# Reshaping an antibody against a cyanobacterial HMA domain

The binder, an antibody Fv, covers a largely helical surface of an HMA domain-containing protein from Cyanophyceae. Small and hydrophobic side chains lie there beside acidic ones, with loops at the edge.

Target: MVTMTLQLKVPKMACSACVNTIAKAVQSIDPAANVEADPKTKLVKIQTVKPESAIREAIADAGYPAA

Starting antibody: VH: EVQLVESGGGLVQPGRSLTLSCGASGFKYIIPAMHWVRQAPGKGLEWVSGIHVVLDKTGYADSVKGRFIISRDNAKNSLYLHMRSLTAEDTALYYCAKLIPYPVYDGRGSDYWGQGTLVTVSS VL: QSVLTQPPSVSAAPGQKVAISCSGSTSNTGFEYFSWYQQFPGTAPKLLLYDDNKRPSGIPDRFSGSKSGTSATLGITGLQTGDEAVYFCSTGDVQLVRWLFGGGTKLTVL

The two are predicted to dock like this:
């Protein structure tokens, strides 16, 4: 099983509440995913075994589309 | 194949209650947000209600607030609409839908609609 | 009550172009993006445009969209008789879990 590292830019991520929502969205697809997010840089780093397209869709569906 | 299938529609008398169901199949992952959209015969689309399981939040159109309750069984990817105090104005074809919320990366998510379940409120 | 207002109908001849307007209230500033749906009789709506002007796969480029403030416009060029349908604009706010549809515009191709 291969874990991928995704780095996504999420322009609307502005605060810790946004970080929590993004993490919950990712973990709704992959409960074991590791999510590190920085509201200052707008970067989200995700370690996951799930496809990038599924992760991007989940974040977008939570209101935080990645660029 | 990906499908949304509504059920539970029928003929009901004014003032009565009815529960609609929507089953989702063919999706690899939980659908975070699902919606009910209705269309009265010969009329336009009206968003009725939505539920977002990641945000833990529900929304209702003003026309149904206080009378309708949306709910979800996340394990089954099932959606429900509990309708009470029905009136003739609630007569419509009720669609279960996954709507496009925002622009997505090149692999854009898709909207999905069922074929609808008809609710007729008449004496 | 928040509404999206569309003309009830528009018409034009084959080969011509039309624009279908969608006007939002200024009090609806929380809605950022518009979608457009095409609906033929007896069928579910079909997504035509999202994110104001982007086309899903399979939608030809003669369908276009634009946004100005709280209003959106669907443009259709090279009209075909098969374009006869009802067109709905829509907008939503994911954070509020709130969505709106316009009343629909019936396009007749004469």
């Amino acid at each position: 099983m291969v874990t991928m590292t995704l780095q996504l830019k999420v322009p609307k991520m502005a605060c810790s509440a946004c970080v929590n929502t993004i993490a919950k969205a990712v973990q709704s697809i992959d409960p074991a995913a590791n999510v590190e997010a920085d509201p200052k840089t707008k970067l989200v780093k995700i370690q996951t075994v799930k496809p990038e397209s599924a992760i991007r869709e989940a974040i977008a569906d939570a209101g935080y589309p990645a660029a | 194949e990906v499908q949304l299938v509504e059920s539970g529609g029928g003929l009901v008398q004014p003032g009565r209650s009815l529960t609609l169901s929507c089953g989702a199949s063919g999706f690899k992952y939980i659908i975070p947000a699902m919606h009910w959209v209705r269309q009265a015969p010969g009329k336009g689309l009206e968003w009725v209600s939505g539920i977002h399981v990641v945000l833990d939040k529900t929304g209702y159109a003003d026309s149904v607030k206080g009378r309708f309750i949306i709910s979800r069984d996340n394990a089954k990817n099932s959606l429900y609409l509990h309708m009470r105090s029905l009136t003739a104005e609630d007569t419509a074809l009720y669609y279960c839908a996954k709507l496009i919320p925002y622009p997505v990366y090149d692999g854009r998510g898709s909207d999905y609609w069922g074929q609808g379940t008809l609710v007729t409120v008449s004496s | 009550q928040s509404v999206l207002t569309q003309p009830p109908s528009v018409s034009a001849a084959p080969g011509q172009k039309v624009a279908i307007s969608c006007s939002g209230s200024t009090s609806n500033t929380g809605f950022e993006y518009f979608s457009w749906y095409q609906q033929f009789p007896g069928t579910a709506p079909k997504l035509l445009l999202y994110d104001d002007n982007k086309r899903p796969s399979g939608i030809p480029d003669r369908f276009s969209g634009s946004k100005s403030g709280t209003s959106a416009t669907l443009g259709i060029t090279g009209l075909q008789t098969g374009d006869e349908a009802v067109y709905f604009c829509s907008t939503g706010d994911v954070q509020l879990v709130r969505w709106l549809f316009g009343g629909g515009t019936k396009l007749t191709v004469l």

Nothing here was measured: every structure and outcome is a computational prediction. Numbering runs sequentially along each chain, and antibody residues are labelled heavy or light.

Initially, heavy Lys98 forms salt bridges with target Glu57 and Asp61, light Glu32 pairs with target Lys12, and heavy Tyr29 rests against target Ile29, Lys50 and Ala54. Each candidate is built from, and compared with, the incumbent, the best design so far.

## Candidate 1

If heavy His52 to Asn goes ahead, the incumbent is predicted to be matched as a binder. Both side chains hydrogen-bond to the backbone of target Asp61, which may explain the tie. Light Gln95 meanwhile trades its hydrogen bond to the target's Ala62 backbone for one to Tyr64. His52 stays.

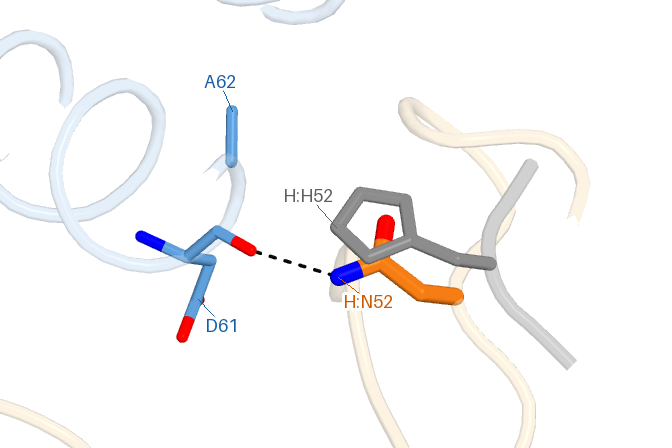
Heavy His52 to Asn near target Asp61 and Ala62, with the old side chain gray, the new one orange and target residues blue. These views use one predicted model apiece and draw its polar contacts as dashes; the discussion ignores those that don't recur across predictions.

## Candidate 2

The heavy Ile30 to Val variant brings no predicted gain or loss. Isoleucine sits against target Ser28, whereas valine, one carbon smaller, only grazes Ser28 and Ile29. Close contact here seems to matter little.

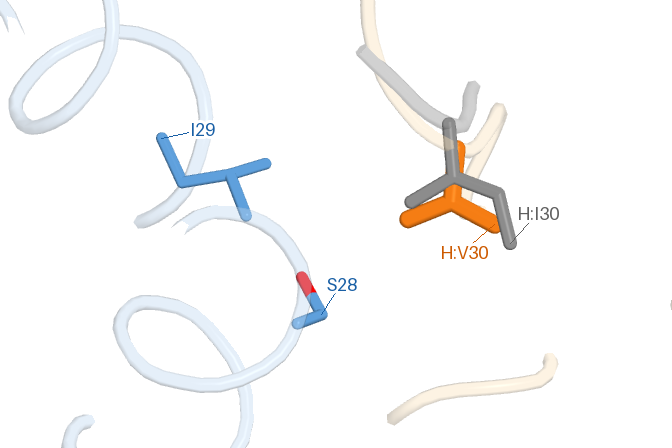
Heavy Ile30 to Val beside target Ser28 and Ile29.

## Candidate 3

If heavy Tyr105 to Leu is engineered into CDR-H3, the target should find the antibody an unchanged partner, according to the prediction. Leucine lies against target Arg56 as tyrosine does, so that contact apparently needs no aromatic ring.

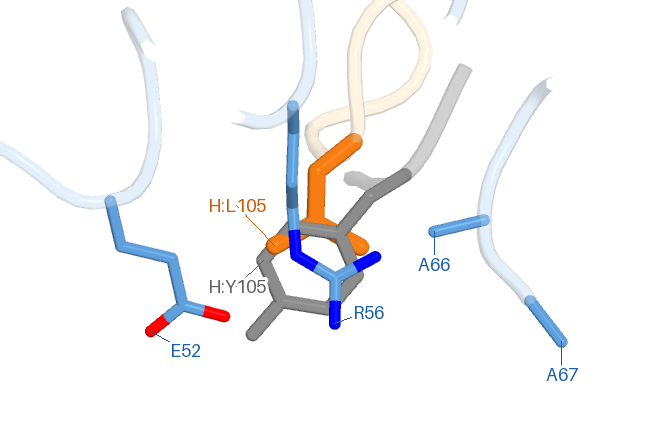
Heavy Tyr105 to Leu with target Glu52, Arg56, Ala66 and Ala67.

## Candidate 4

Once heavy Ile30 to Val and heavy Tyr105 to Asn are made, the antibody is expected to grip about as tightly as the incumbent. Valine keeps the contact with target Ser28, but asparagine loses Arg56 and finds no lasting replacement. That contact looks dispensable, and neither substitution is retained.

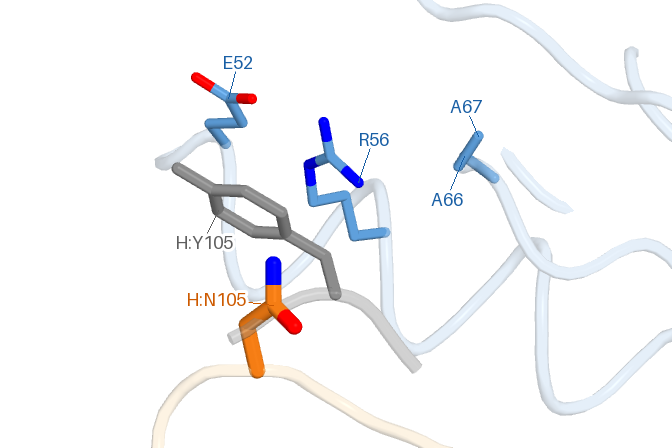
Heavy Tyr105 to Asn with target Glu52, Arg56, Ala66 and Ala67.

## Candidate 5

If heavy His52 to Trp and heavy Tyr105 to Ser go ahead, the incumbent is predicted to remain much the better binder. The old residues touch the target's Asp61 backbone and Arg56, respectively; the variant cannot be placed reliably. Tryptophan may be too bulky beside that backbone, though this pair cannot separate the effects.

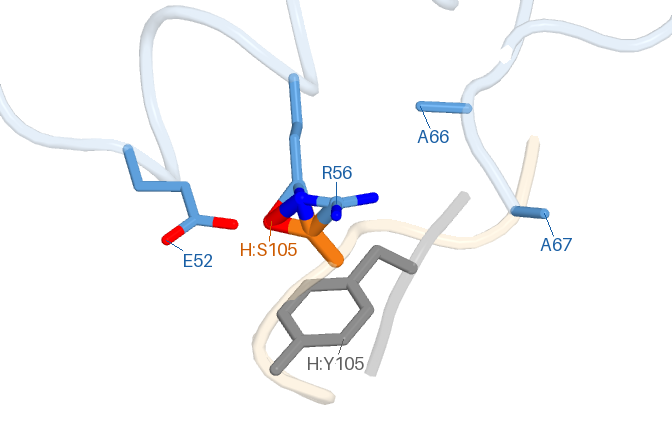
Heavy Tyr105 to Ser with target Glu52, Arg56, Ala66 and Ala67.

## Candidate 6

The variant with heavy Leu55 to Tyr and heavy Pro103 to Leu is dropped, with far weaker predicted binding. Leu55 only brushes target Thr21 and Ala62, and Pro103 brushes target Ala60 and Pro65. Such light contacts do not explain why no dependable arrangement emerges. Added bulk or the loss of proline's loop constraint could be responsible.

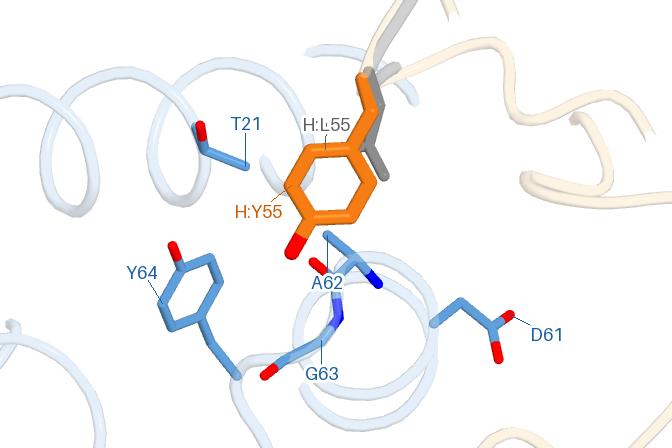
Heavy Leu55 to Tyr, overlaid on the incumbent's pose, near target Thr21, Asp61, Ala62, Gly63 and Tyr64.

## Candidate 7

If heavy Tyr102 to Asp is engineered in, the target is predicted to find a far looser partner. Tyrosine leans on target Pro65, while the aspartate variant has no trustworthy docking position. A negative charge near target Glu57 and Asp61 is plausibly repelled. Tyr102 stays.

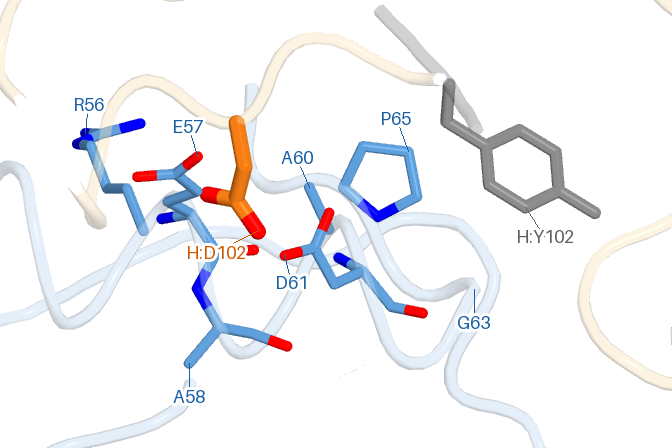
Heavy Tyr102 to Asp, overlaid on the incumbent's pose, near target residues including Glu57, Ala60, Asp61 and Pro65.

## Candidate 8

Once heavy Ile100 to Arg and heavy Pro101 to Phe are made, the antibody is expected to grip more tightly. Ile100 has no stable target contact, but arginine forms salt bridges with Glu57 and Asp61. Phenylalanine gives up proline's contact with target Asp61 and gains none. Charge complementarity is an appealing explanation, although a change in loop shape could also contribute. The pair enters the new incumbent.

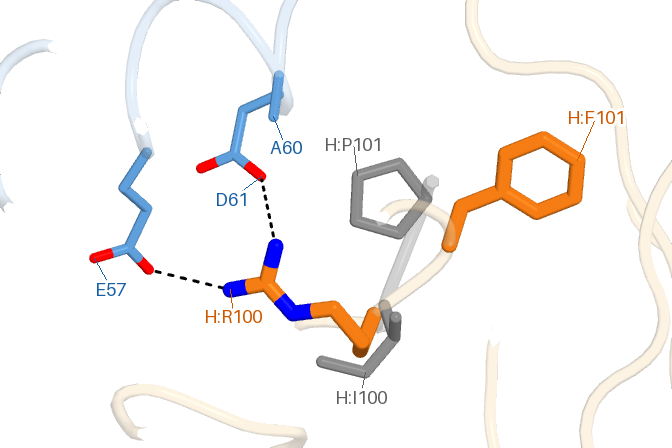
Heavy Ile100 to Arg and Pro101 to Phe near target Glu57, Ala60 and Asp61.

## Candidate 9

If heavy Arg108 to Glu goes ahead, predicted binding matches the incumbent's. Neither residue steadily touches the target, which probably explains why even a charge reversal is tolerated. Arg108 stays.

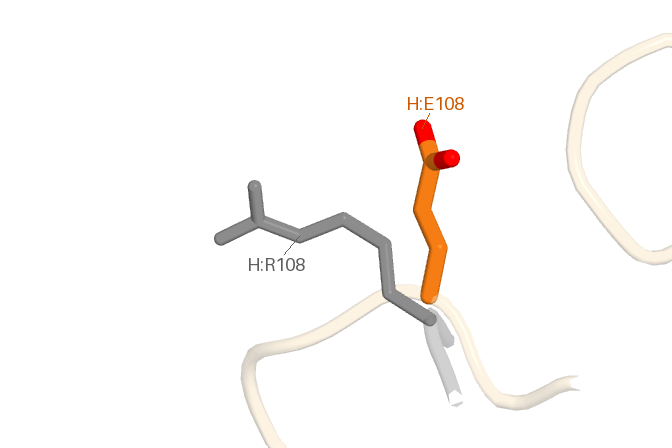
Heavy Arg108 to Glu, with no target residue close enough to draw.

## Candidate 10

The heavy Pro32 to Ile variant is a keeper, with far stronger predicted binding. In CDR-H1, proline contacts target Asp61; isoleucine keeps that contact and reaches Ala58. Its branched hydrophobic side chain likely fills space over the small alanine. The variant becomes the incumbent even though light Val94 loses target Ala62 and light Gln95 loses target Tyr64.

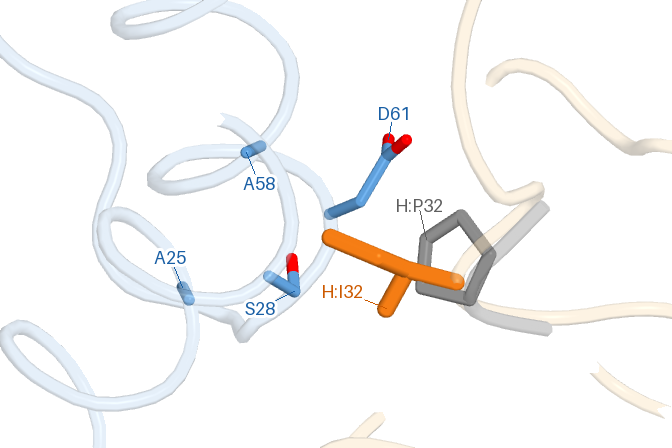
Heavy Pro32 to Ile among target Ala25, Ser28, Ala58 and Asp61.

## Candidate 11

If heavy Tyr29 to Thr and heavy Val54 to Gly are engineered in, the computed result is a far looser partner. Tyr29 covers target Ile29, Lys50 and Ala54, and Val54 covers target Thr21, Lys24 and Ala25. With both shortened, the complex has no convincing geometry. Lost hydrophobic packing is a likely cause, but neither substitution can be singled out.

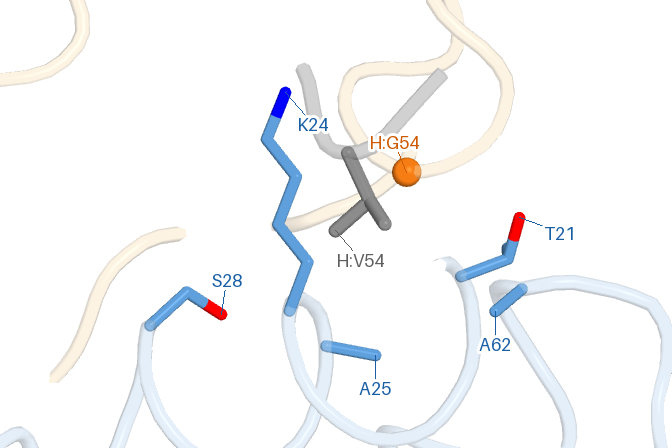
Heavy Val54 to Gly near target Thr21, Lys24, Ala25, Ser28 and Ala62.

## Candidate 12

Once heavy Tyr105 to Leu is made in the current incumbent, the modelled grip stays about the same. Leucine keeps target Arg56 and adds Ser53, while heavy Arg100 regains a salt bridge to target Asp61. Extra contacts evidently need not bring a gain, and Tyr105 stays.

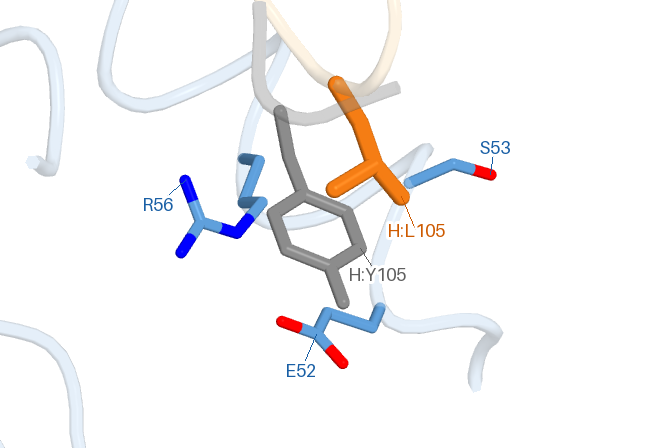
Heavy Tyr105 to Leu beside target Glu52, Ser53 and Arg56.

## Candidate 13

If heavy His52 to Tyr goes ahead, the incumbent is predicted to bind far better than the variant. Histidine hydrogen-bonds to the target's Asp61 backbone and touches Ala62; tyrosine merely rests against Asp61. The longer side chain probably cannot align for that bond. New contacts from heavy Ile32 to target Ala25 and heavy Leu55 to target Thr21 do not compensate.

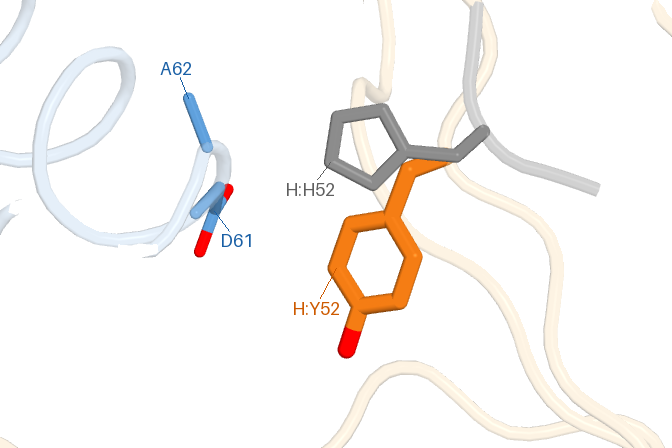
Heavy His52 to Tyr beside target Asp61 and Ala62.

## Candidate 14

The heavy His52 to Asn variant is a keeper this time, predicted to bind better. Asparagine preserves the hydrogen bond to the target's Asp61 backbone, and target Ala62 now contacts heavy Val54 instead of residue 52. The compact amide may allow a closer fit. Neutral in the starting antibody, this substitution appears to depend on the changes made since, and it joins the incumbent.

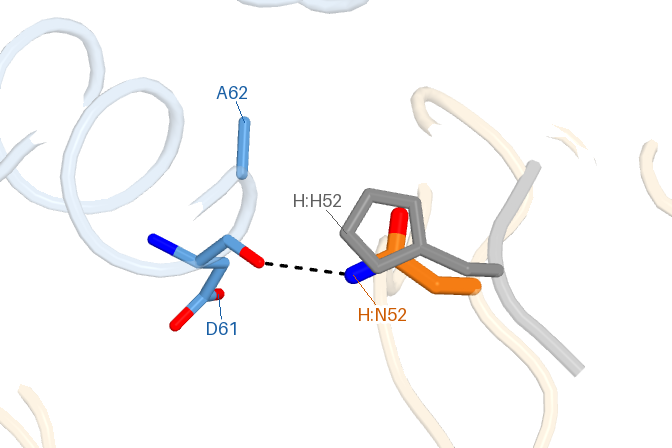
Heavy His52 to Asn beside target Asp61 and Ala62.

## Candidate 15

If heavy Asn52 to Gly and heavy Tyr105 to Gln are engineered in, the target is expected to find a much looser partner. Asn52 bonds to the target's Asp61 backbone and Tyr105 lies against target Glu52 and Arg56; the variant's placement is uncertain. Given the earlier tolerance at 105, glycine's missing hydrogen-bonding side chain is the likelier cause, though it is not tested alone.

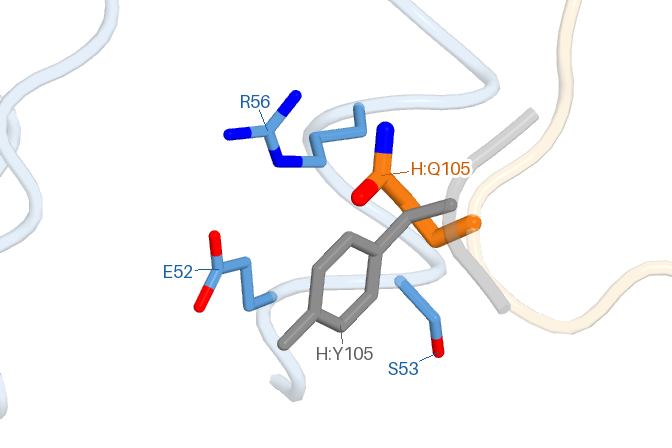
Heavy Tyr105 to Gln, overlaid on the incumbent's pose, near target Glu52, Ser53 and Arg56.

## Candidate 16

Once heavy Asp106 to Tyr and light Gln95 to Met are made, the predicted grip is about as tight as the incumbent's. Position 106 swaps a glancing contact with target Ser53 for one with Arg56. Methionine settles against target Gly63 and Tyr64, which glutamine only skims. This firmer edge contact brings the pair no advantage, and neither is retained.

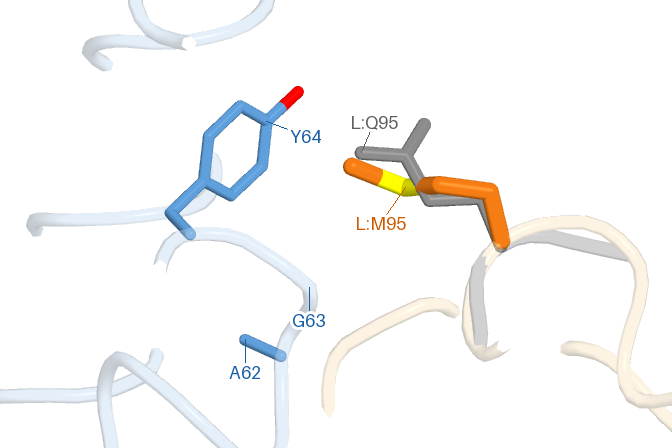
Light Gln95 to Met near target Ala62, Gly63 and Tyr64.

## Candidate 17

If heavy Tyr105 to Phe goes ahead, the incumbent is matched in predicted affinity. Phenylalanine keeps target Glu52 and Arg56 and adds Ser53, suggesting that the hydroxyl contributes little. Tyr105 stays.

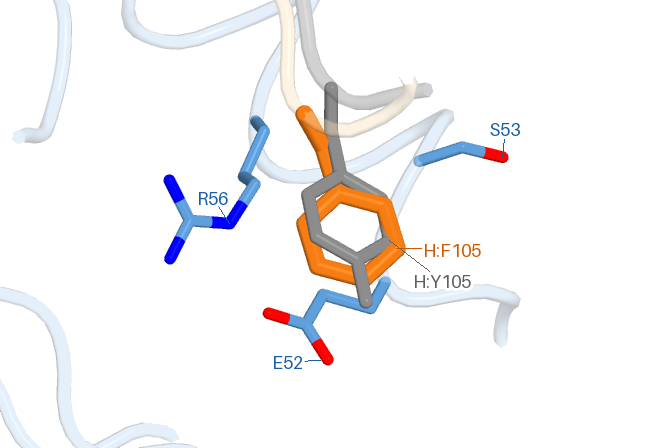
Heavy Tyr105 to Phe beside target Glu52, Ser53 and Arg56.

## Candidate 18

The heavy Tyr102 to Ser variant shows no computed gain or loss. Tyrosine hydrogen-bonds to target Lys12 and contacts Ala60, Gly63 and Pro65, whereas serine just grazes Ala60. The contacts do not explain the tie, and Tyr102 stays. The result suggests that aspartate's earlier penalty reflects charge more than the missing ring, although the surrounding antibody has changed.

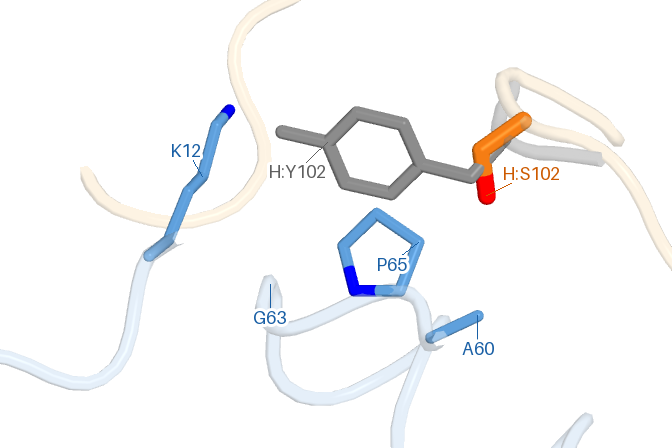
Heavy Tyr102 to Ser near target Lys12, Ala60, Gly63 and Pro65.

## The final antibody

Candidate 14 is the best overall, carrying heavy Pro32 to Ile, His52 to Asn, Ile100 to Arg and Pro101 to Phe. It is predicted to bind far better than the starting antibody, with a confidently modelled interface.

Final sequence: VH: EVQLVESGGGLVQPGRSLTLSCGASGFKYIIIAMHWVRQAPGKGLEWVSGINVVLDKTGYADSVKGRFIISRDNAKNSLYLHMRSLTAEDTALYYCAKLRFYPVYDGRGSDYWGQGTLVTVSS VL: QSVLTQPPSVSAAPGQKVAISCSGSTSNTGFEYFSWYQQFPGTAPKLLLYDDNKRPSGIPDRFSGSKSGTSATLGITGLQTGDEAVYFCSTGDVQLVRWLFGGGTKLTVL

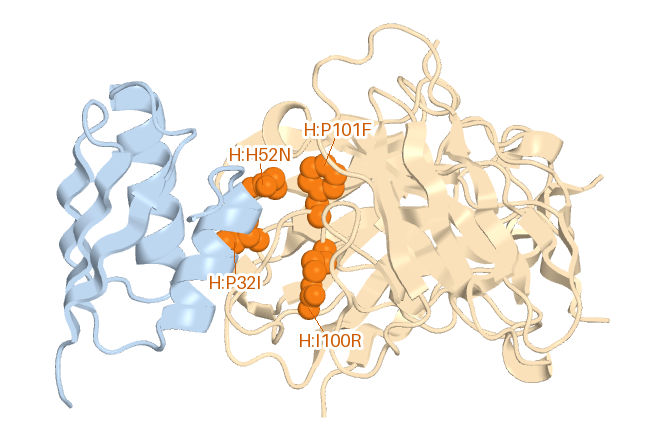
The final complex, with the target pale blue, the antibody pale orange and substituted side chains as orange spheres.

## What this target wants

The predictions favor a branched hydrophobic residue at heavy 32, over target Ala58 and Asp61, and a compact hydrogen-bonding residue at heavy 52, facing the Asp61 backbone. They also support keeping the packing of heavy Tyr29 and Val54, although these are tested only together.

Positive charge appears to suit the target's acidic patch. Heavy Lys98 pairs with Glu57 in the final model, while light Glu32 meets target Lys12 at the edge. Heavy Arg100 and Phe101 are favored as a pair, but the arginine's salt bridges are absent from the final interface, so its role is uncertain.

Heavy 30, 105 and 108 tolerate some change without predicted benefit, and heavy 102 accepts serine. The predictions disfavor aspartate at heavy 102, large aromatics or probably glycine at heavy 52, shrinking heavy 29 and 54 together, and combining tyrosine at heavy 55 with leucine at heavy 103.